# Nanobody design review: a Flavobacteriales pyrophosphokinase

The target is 2-amino-4-hydroxy-6-hydroxymethyldihydropteridine pyrophosphokinase from Flavobacteriales.

Target sequence: MLYNHVVLLLGTNVGDKKKNIENAHVALYSVGLLIENHTIVLENQPVEFTSENLFFNQIIEAKTSLSPIELLKKIKKIEQDMGRKYAKPLDGEIYTDRLIDIDILYYNRINYVSKDLVIPHPRAFTRKFVLDLLSML

Starting nanobody (VHH), numbered sequentially rather than by an antibody scheme: QVQLVESGGGLVQPGGSLRLSCAASRSIESFFIVGWYRQAPGKERESVASHFVFGVTDYADSVKGRFTISRDNAKNTVYLQMNSLKPEDTAVYYCTTYDLSATRRSWGQGTQVTVSS

Structure prediction before any mutation:
Amino acid sequence: MLYNHVVLLLGTNVGDKKKNIENAHVALYSVGLLIENHTIVLENQPVEFTSENLFFNQIIEAKTSLSPIELLKKIKKIEQDMGRKYAKPLDGEIYTDRLIDIDILYYNRINYVSKDLVIPHPRAFTRKFVLDLLSML
Amino acid sequence: QVQLVESGGGLVQPGGSLRLSCAASRSIESFFIVGWYRQAPGKERESVASHFVFGVTDYADSVKGRFTISRDNAKNTVYLQMNSLKPEDTAVYYCTTYDLSATRRSWGQGTQVTVSS
Repeated sequence: MLYNHVVLLLGTNVGDKKKNIENAHVALYSVGLLIENHTIVLENQPVEFTSENLFFNQIIEAKTSLSPIELLKKIKKIEQDMGRKYAKPLDGEIYTDRLIDIDILYYNRINYVSKDLVIPHPRAFTRKFVLDLLSML
Repeated sequence: QVQLVESGGGLVQPGGSLRLSCAASRSIESFFIVGWYRQAPGKERESVASHFVFGVTDYADSVKGRFTISRDNAKNTVYLQMNSLKPEDTAVYYCTTYDLSATRRSWGQGTQVTVSS
């Protein structure tokens, strides 16, 4: 069967961060991703003084039959569904506290550019912690 | 699978330079990562330099500015230029590749670098 090889970056900075990562794995599996490898979960230092806003990050490698746009749609729904459980509008605005961010870093060997999706990811590879995680694969 | 053979290690005085080479048994152009790790006695293996398929390089803080990774796709060879060597750079240096399509990391057998007066 034809599979596409994808590299995803998971991030979370609110709630039970380890559980958020675990739930993201379950959700990705439920939409048809076959997770083949993953890094340790890295605790990132905040850029501000509040250490309670530490990011937990993990890179996963997976196989999928989804196209880049189909994968993005599934990911956005996962992010919304997980975040909706915690989001509380305060002043009539929809304020989503994002429990999980899932970024597509790489999809096979393609370059893909659209309004909503750029592959390879345009900014992730400038971040030291991302390169450190990639090296741990 | 890919076979990786390192060369260029040896004994050098502090402040000296060495160039490590890693010959690959097949094309390195499509590997997601090519790079160098090192392992000093009694320590864990650590990443030294990585060259990603999309052209970005990354270095351990301890070697940044002194070491340069490069590659020659026509020769299927990865290089590590090591300048301003220090005793703490003493280690076995391993060439490594990561093949995303096979979910496989491969390692060379290593080459010893010893920095001593």

All structures and effects on binding described here come from computational prediction, not laboratory measurement.

Step 1. The Phe54→Ser variant's predicted affinity for the target decreases sharply. In the starting design, Phe54 in the binder's CDR2 loop rests against target Tyr106 and Phe125. With serine there, the binder has no reliable placement on the target. A small polar side chain is probably a poor partner for these two aromatic rings. Phe54 stays.

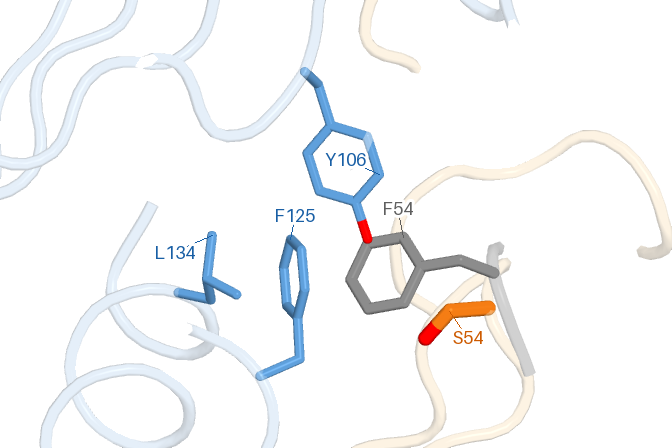
Phe54→Ser, with the old side chain in gray, the new one in orange, and target Tyr106, Phe125 and Leu134 in blue. In every panel, a dashed line is a polar contact in that particular model; the text goes by what most predictions agree on, which may be fewer bonds.

Step 2. For Phe52→Glu, predicted binding to the target is much lower. Phe52, also in CDR2, covers target Leu131 and Leu134, and the glutamate variant yields no convincing complex. The likely cost is twofold: hydrophobic contact is lost, and a charged group faces leucines that cannot compensate it for leaving water. The mutation is dropped.

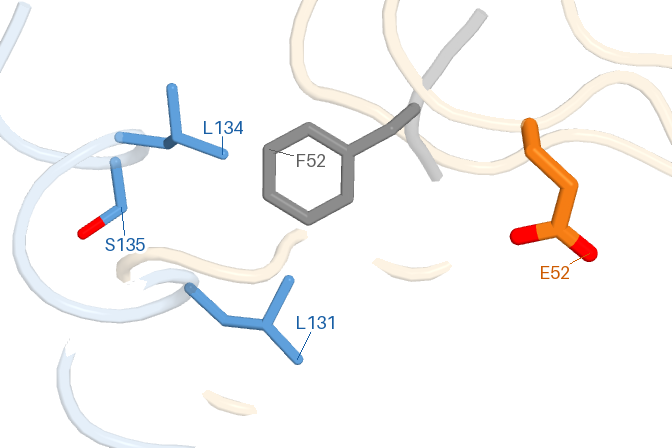
Phe52→Glu beside target Leu131, Leu134 and Ser135.

Step 3. The Thr103→Ile variant is predicted to bind the target far worse. Thr103 in CDR3 lies against target Glu36 and Glu61 and forms a hydrogen bond to Glu61. Isoleucine touches both glutamates and adds target Asn37, but has no hydroxyl to make the bond. On this acidic patch, extra hydrocarbon contact appears to be a poor exchange for a hydrogen bond. The starting design remains the best so far.

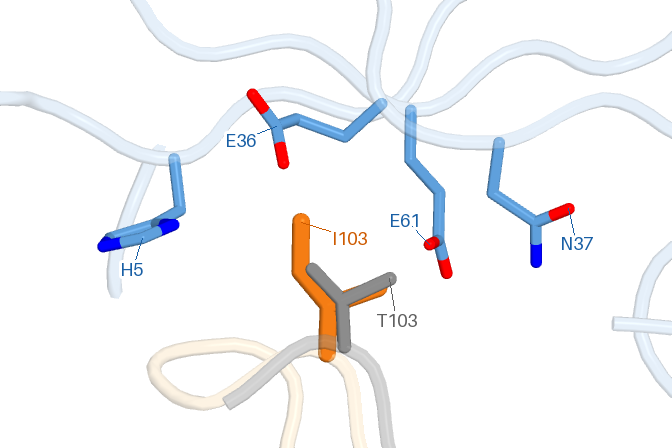
Thr103→Ile among target His5, Glu36, Asn37 and Glu61.

Step 4. With Tyr98→Glu, predicted binding goes down steeply. Tyr98 in CDR3 forms hydrogen bonds to target Asn37 and Glu61 while leaning on Glu61 and Leu137. The variant cannot be placed with confidence. Glutamate lacks the ring and the reach of tyrosine and would bring a negative charge toward target Glu61, any of which could account for the loss. Tyr98 stays.

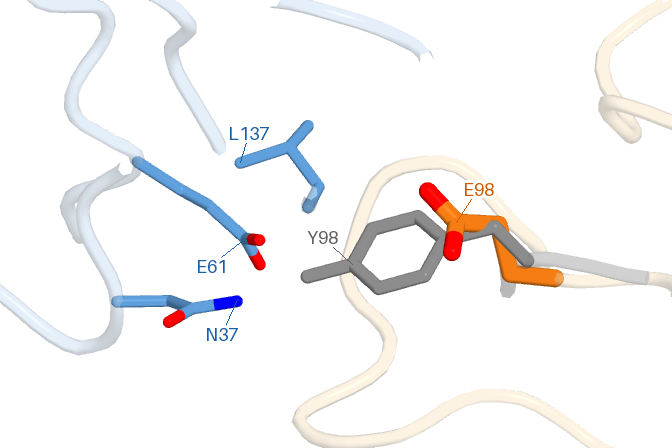
Tyr98→Glu, with the variant laid onto the earlier design's pose beside target Asn37, Glu61 and Leu137.

Step 5. Judged against the best design so far, Asp58→Asn confers improved predicted binding. Asp58 in CDR2 forms a salt bridge with target Lys128 and contacts Leu131, but also sits near the like charge of target Asp132. Neutral asparagine keeps the leucine contact and forms hydrogen bonds to both Lys128 and Asp132. Elsewhere, binder Phe32 gains contact with target Leu137. Turning a repulsion into a hydrogen bond seems to be worth more than the salt bridge. Asn58 is carried forward.

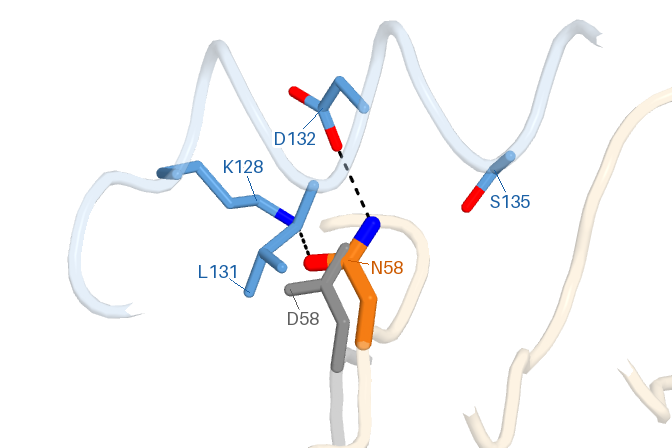
Asp58→Asn with target Lys128, Leu131, Asp132 and Ser135.

Step 6. Ser30→Asp on the binder leaves predicted binding about level with the best design so far. Ser30 in CDR1 only grazes target Arg109, whereas aspartate forms a salt bridge with it. The new attraction may do little more than repay the cost of drawing both charges away from water. Ser30 is retained.

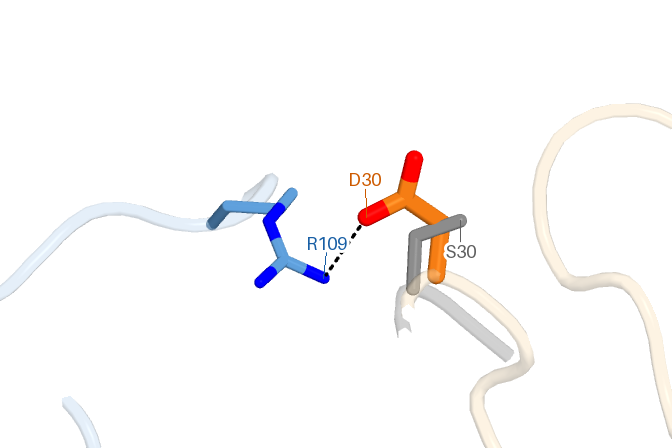
Ser30→Asp next to target Arg109.

Step 7. The Phe32→Leu variant's computed affinity for the target decreases greatly. Phe32 in CDR1 nestles against target Tyr106, Leu134 and Leu137, and with leucine no dependable binding arrangement emerges. Hydrophobic character alone appears insufficient here, perhaps because the smaller, branched side chain cannot fill the space as a flat ring does. Phe32 stays.

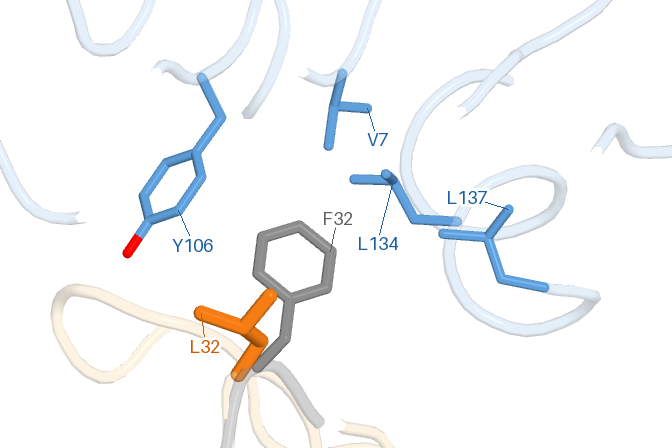
Phe32→Leu, with the variant laid onto the earlier design's pose beside target Val7, Tyr106, Leu134 and Leu137.

Step 8. For Phe32→Tyr, modelled binding to the target is far lower. The ring that meets target Tyr106, Leu134 and Leu137 gains only a hydroxyl, yet the binder's position becomes uncertain. That hydroxyl may crowd the site or be buried without a partner. Together with step 7, this suggests a close fit around phenylalanine, which is kept.

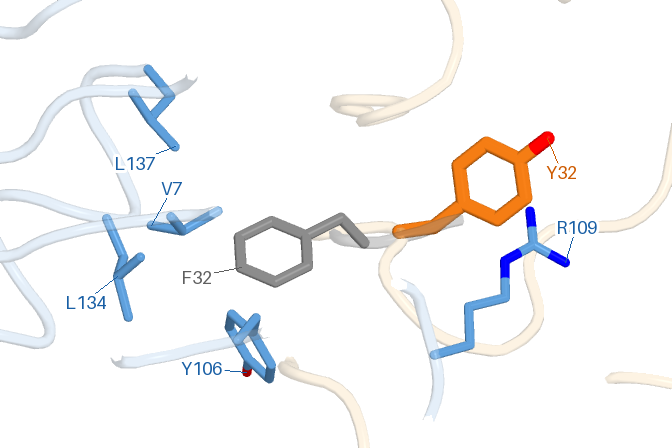
Phe32→Tyr among target Val7, Tyr106, Arg109, Leu134 and Leu137.

Step 9. The Phe54→Met + Thr103→Ser + Arg105→Thr variant is expected to bind the target much worse. The binder shifts on the target. Met54 holds no stable contact where phenylalanine meets target Tyr106 and Phe125. Ser103 merely brushes target Glu36, without threonine's bond to Glu61. In CDR3, Arg105 forms hydrogen bonds to the backbone of target Ser135 and Leu137, while the shorter Thr105 finds no lasting partner. This step cannot assign the loss to any one mutation, and the set is discarded.

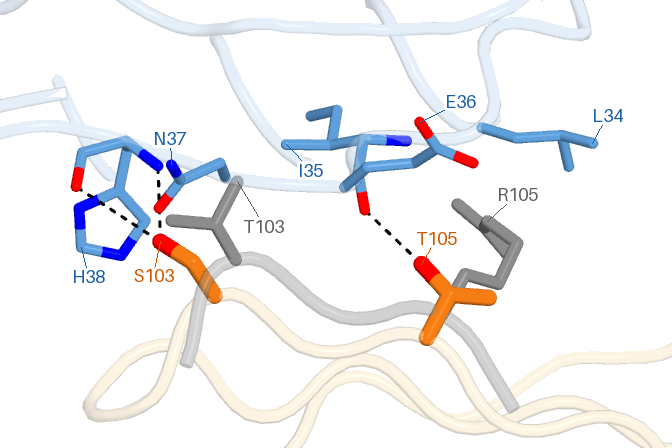
Thr103→Ser + Arg105→Thr, with the old binder laid onto the new pose beside target Leu34, Ile35, Glu36, Asn37 and His38.

Step 10. With Phe54→Thr, predicted binding stays roughly where it is. Threonine keeps the contact with target Phe125 and trades Tyr106 for Pro120, so a ring does not appear essential here. Its methyl group may supply packing that serine lacks in step 1, although the comparison is imperfect because the binder now carries Asn58. With no clear gain, Phe54 stays.

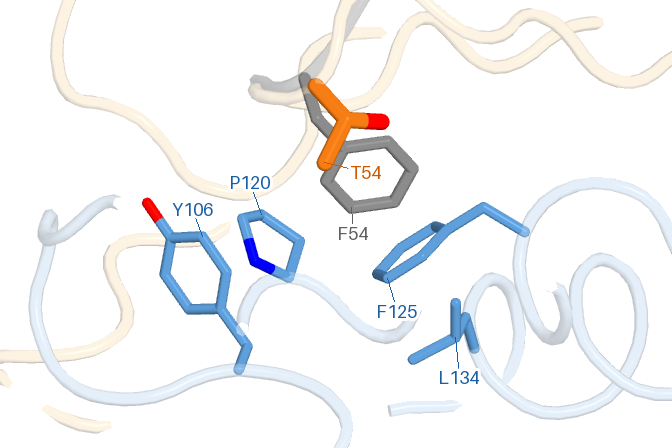
Phe54→Thr with target Tyr106, Pro120, Phe125 and Leu134.

Step 11. Judged against the best design so far, Phe52→Val confers greatly diminished predicted binding. Phenylalanine spans target Leu131 and Leu134, while the valine variant settles into no trustworthy position. Since a small hydrophobic residue and a charged one both fare badly, this site probably needs a side chain that is large as well as nonpolar. Phe52 is retained.

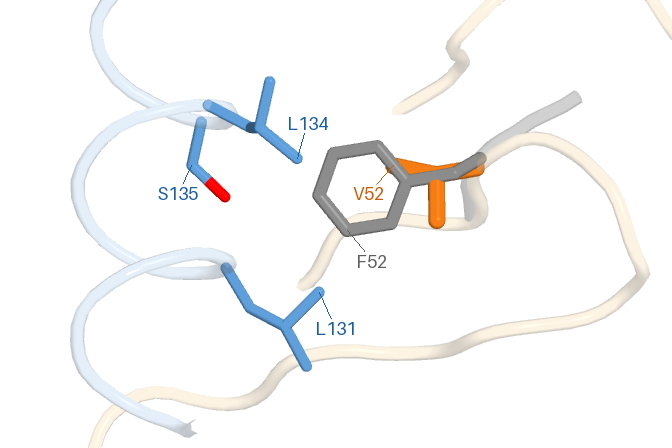
Phe52→Val, with the variant laid onto the earlier design's pose beside target Leu131, Leu134 and Ser135.

Step 12. Thr103→Ser on the binder raises predicted binding above the best design so far. Serine keeps the contact with target Glu36 and the hydrogen bond to Glu61, but no longer presses against the latter. The backbone of binder Leu100 also gains a hydrogen bond to target His5. Read alongside step 3, this suggests that the hydroxyl is useful and that less bulk lets CDR3 settle better. The loss in step 9 therefore probably arises from the other mutations or their combination with serine. Ser103 is carried forward.

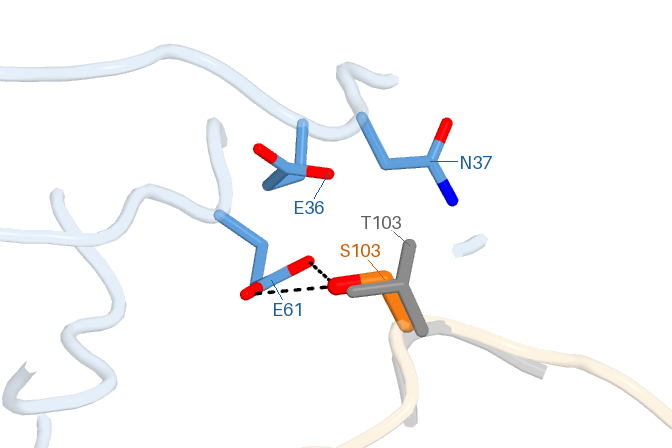
Thr103→Ser beside target Glu36, Asn37 and Glu61.

Step 13. The Ile33→Ser + Val53→Pro + Ser101→Glu variant's predicted affinity for the target increases. In CDR1, Ile33 lightly touches target Leu134 and Ser135, and serine makes no consistent contact. In CDR2, Pro53 keeps valine's contact with target Tyr106, adds a backbone hydrogen bond to it and reaches Arg109. In CDR3, Glu101 lies against target His5 as serine does and adds a backbone hydrogen bond to target Lys63. Elsewhere, the backbones of binder Glu29 and Phe31 gain bonds to target Arg109, and binder Phe52 exchanges target Leu131 for Ser135. Binder Phe54 and Val56 lose their contacts with target Phe125 and Leu131, respectively. This step alone cannot separate the three mutations, and all are carried forward.

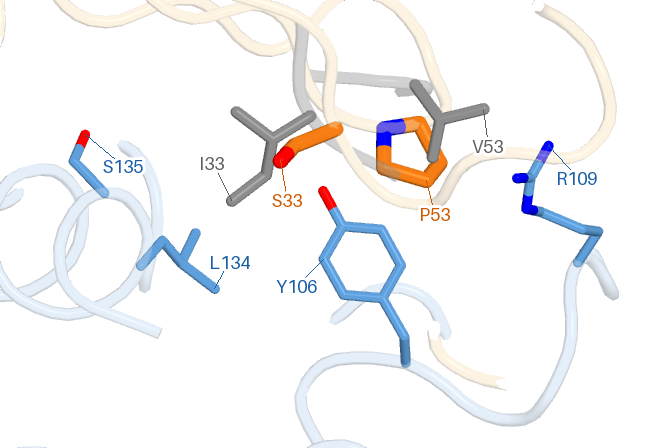
Val53→Pro + Ile33→Ser with target Tyr106, Arg109, Leu134 and Ser135.

Step 14. For Ser50→Asp, computed binding to the target is essentially steady. Ser50 in CDR2 forms a hydrogen bond to target Ser135. Aspartate preserves it and adds some packing against the same residue, so either polar side chain seems able to do the job. Ser50 stays.

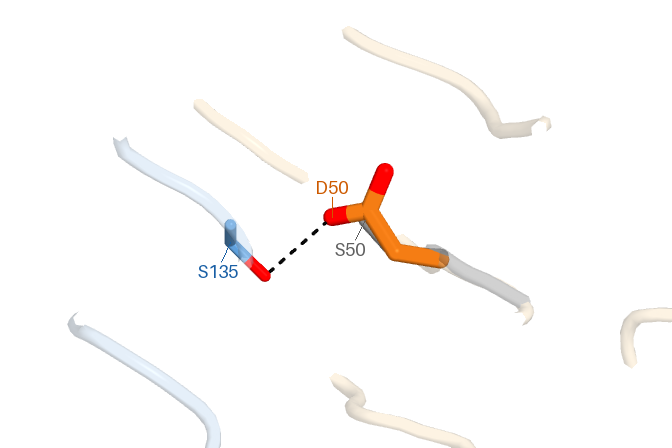
Ser50→Asp next to target Ser135.

Step 15. The Pro53→Val variant is predicted to bind the target worse. Valine still touches target Tyr106 but loses the backbone bond to it and the contact with Arg109. Binder Glu29, Phe31 and Phe54 also let go of that arginine. Binder Phe52 and Val56 regain target Leu131, and Phe54 regains target Phe125, apparently without making up the difference. This reversal isolates proline as a contributor to step 13, possibly because its rigid backbone holds the loops in a shape that engages Arg109. Pro53 is kept.

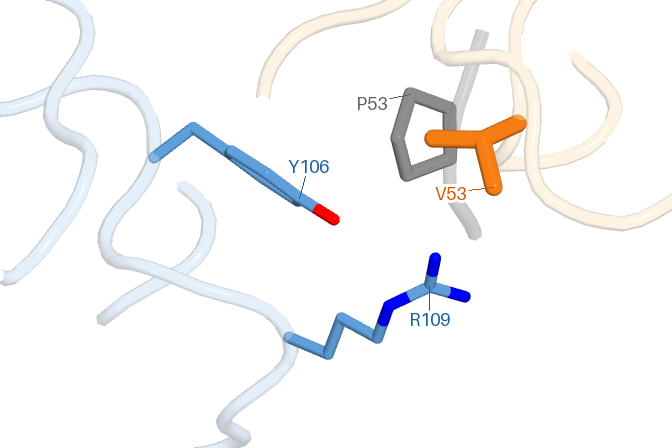
Pro53→Val beside target Tyr106 and Arg109.

Step 16. With Phe31→Leu, predicted binding stays about the same. Both residues at this CDR1 position bond to target Arg109 through their backbone, which likely explains why the side-chain swap matters little. Phe31 is retained.

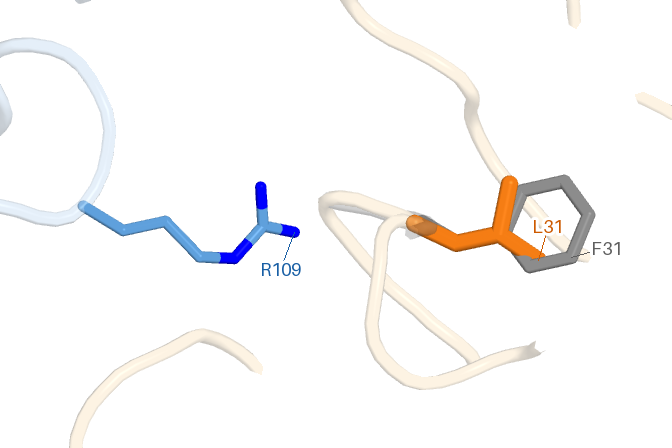
Phe31→Leu next to target Arg109.

The best design overall comes from step 13 and carries Ile33→Ser + Val53→Pro + Asp58→Asn + Ser101→Glu + Thr103→Ser. It is predicted to bind far better than the starting nanobody, and its interface is modelled with confidence.

Final sequence: QVQLVESGGGLVQPGGSLRLSCAASRSIESFFSVGWYRQAPGKERESVASHFPFGVTNYADSVKGRFTISRDNAKNTVYLQMNSLKPEDTAVYYCTTYDLEASRRSWGQGTQVTVSS

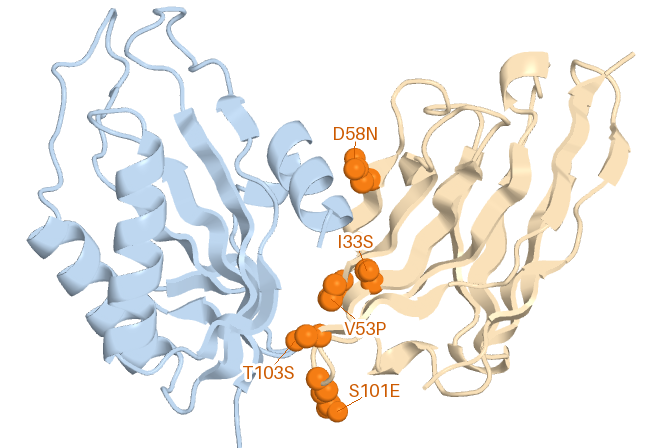
The whole final complex, with the target in pale blue, the binder in pale orange and the side chains that differ from the start as orange spheres.

The predictions favor a binder built on three aromatic side chains: Phe32 against target Val7, Tyr106 and Leu134; Phe52 against target Leu134 and Ser135; and Tyr98 on target Leu137, with hydrogen bonds to Asn37 and Glu61. Around these, they favor a neutral amide at binder position 58 between target Lys128 and Asp132, a small hydroxyl side chain at 103 for target Glu61, and proline at 53 by target Tyr106 and Arg109. Binder Arg105 bonds to the target backbone and is sensible to keep, although its contribution, like those of Ser33 and Glu101, is never tested alone.

The binder has some predicted latitude at position 54 (phenylalanine or threonine), at 30 and 50 (serine or aspartate) and at 31 (phenylalanine or leucine). The predictions argue against smaller aliphatic residues at 32 or 52, an added hydroxyl at 32, serine at 54, a bulky nonpolar residue at 103, and negative charge at 52, 58 or 98.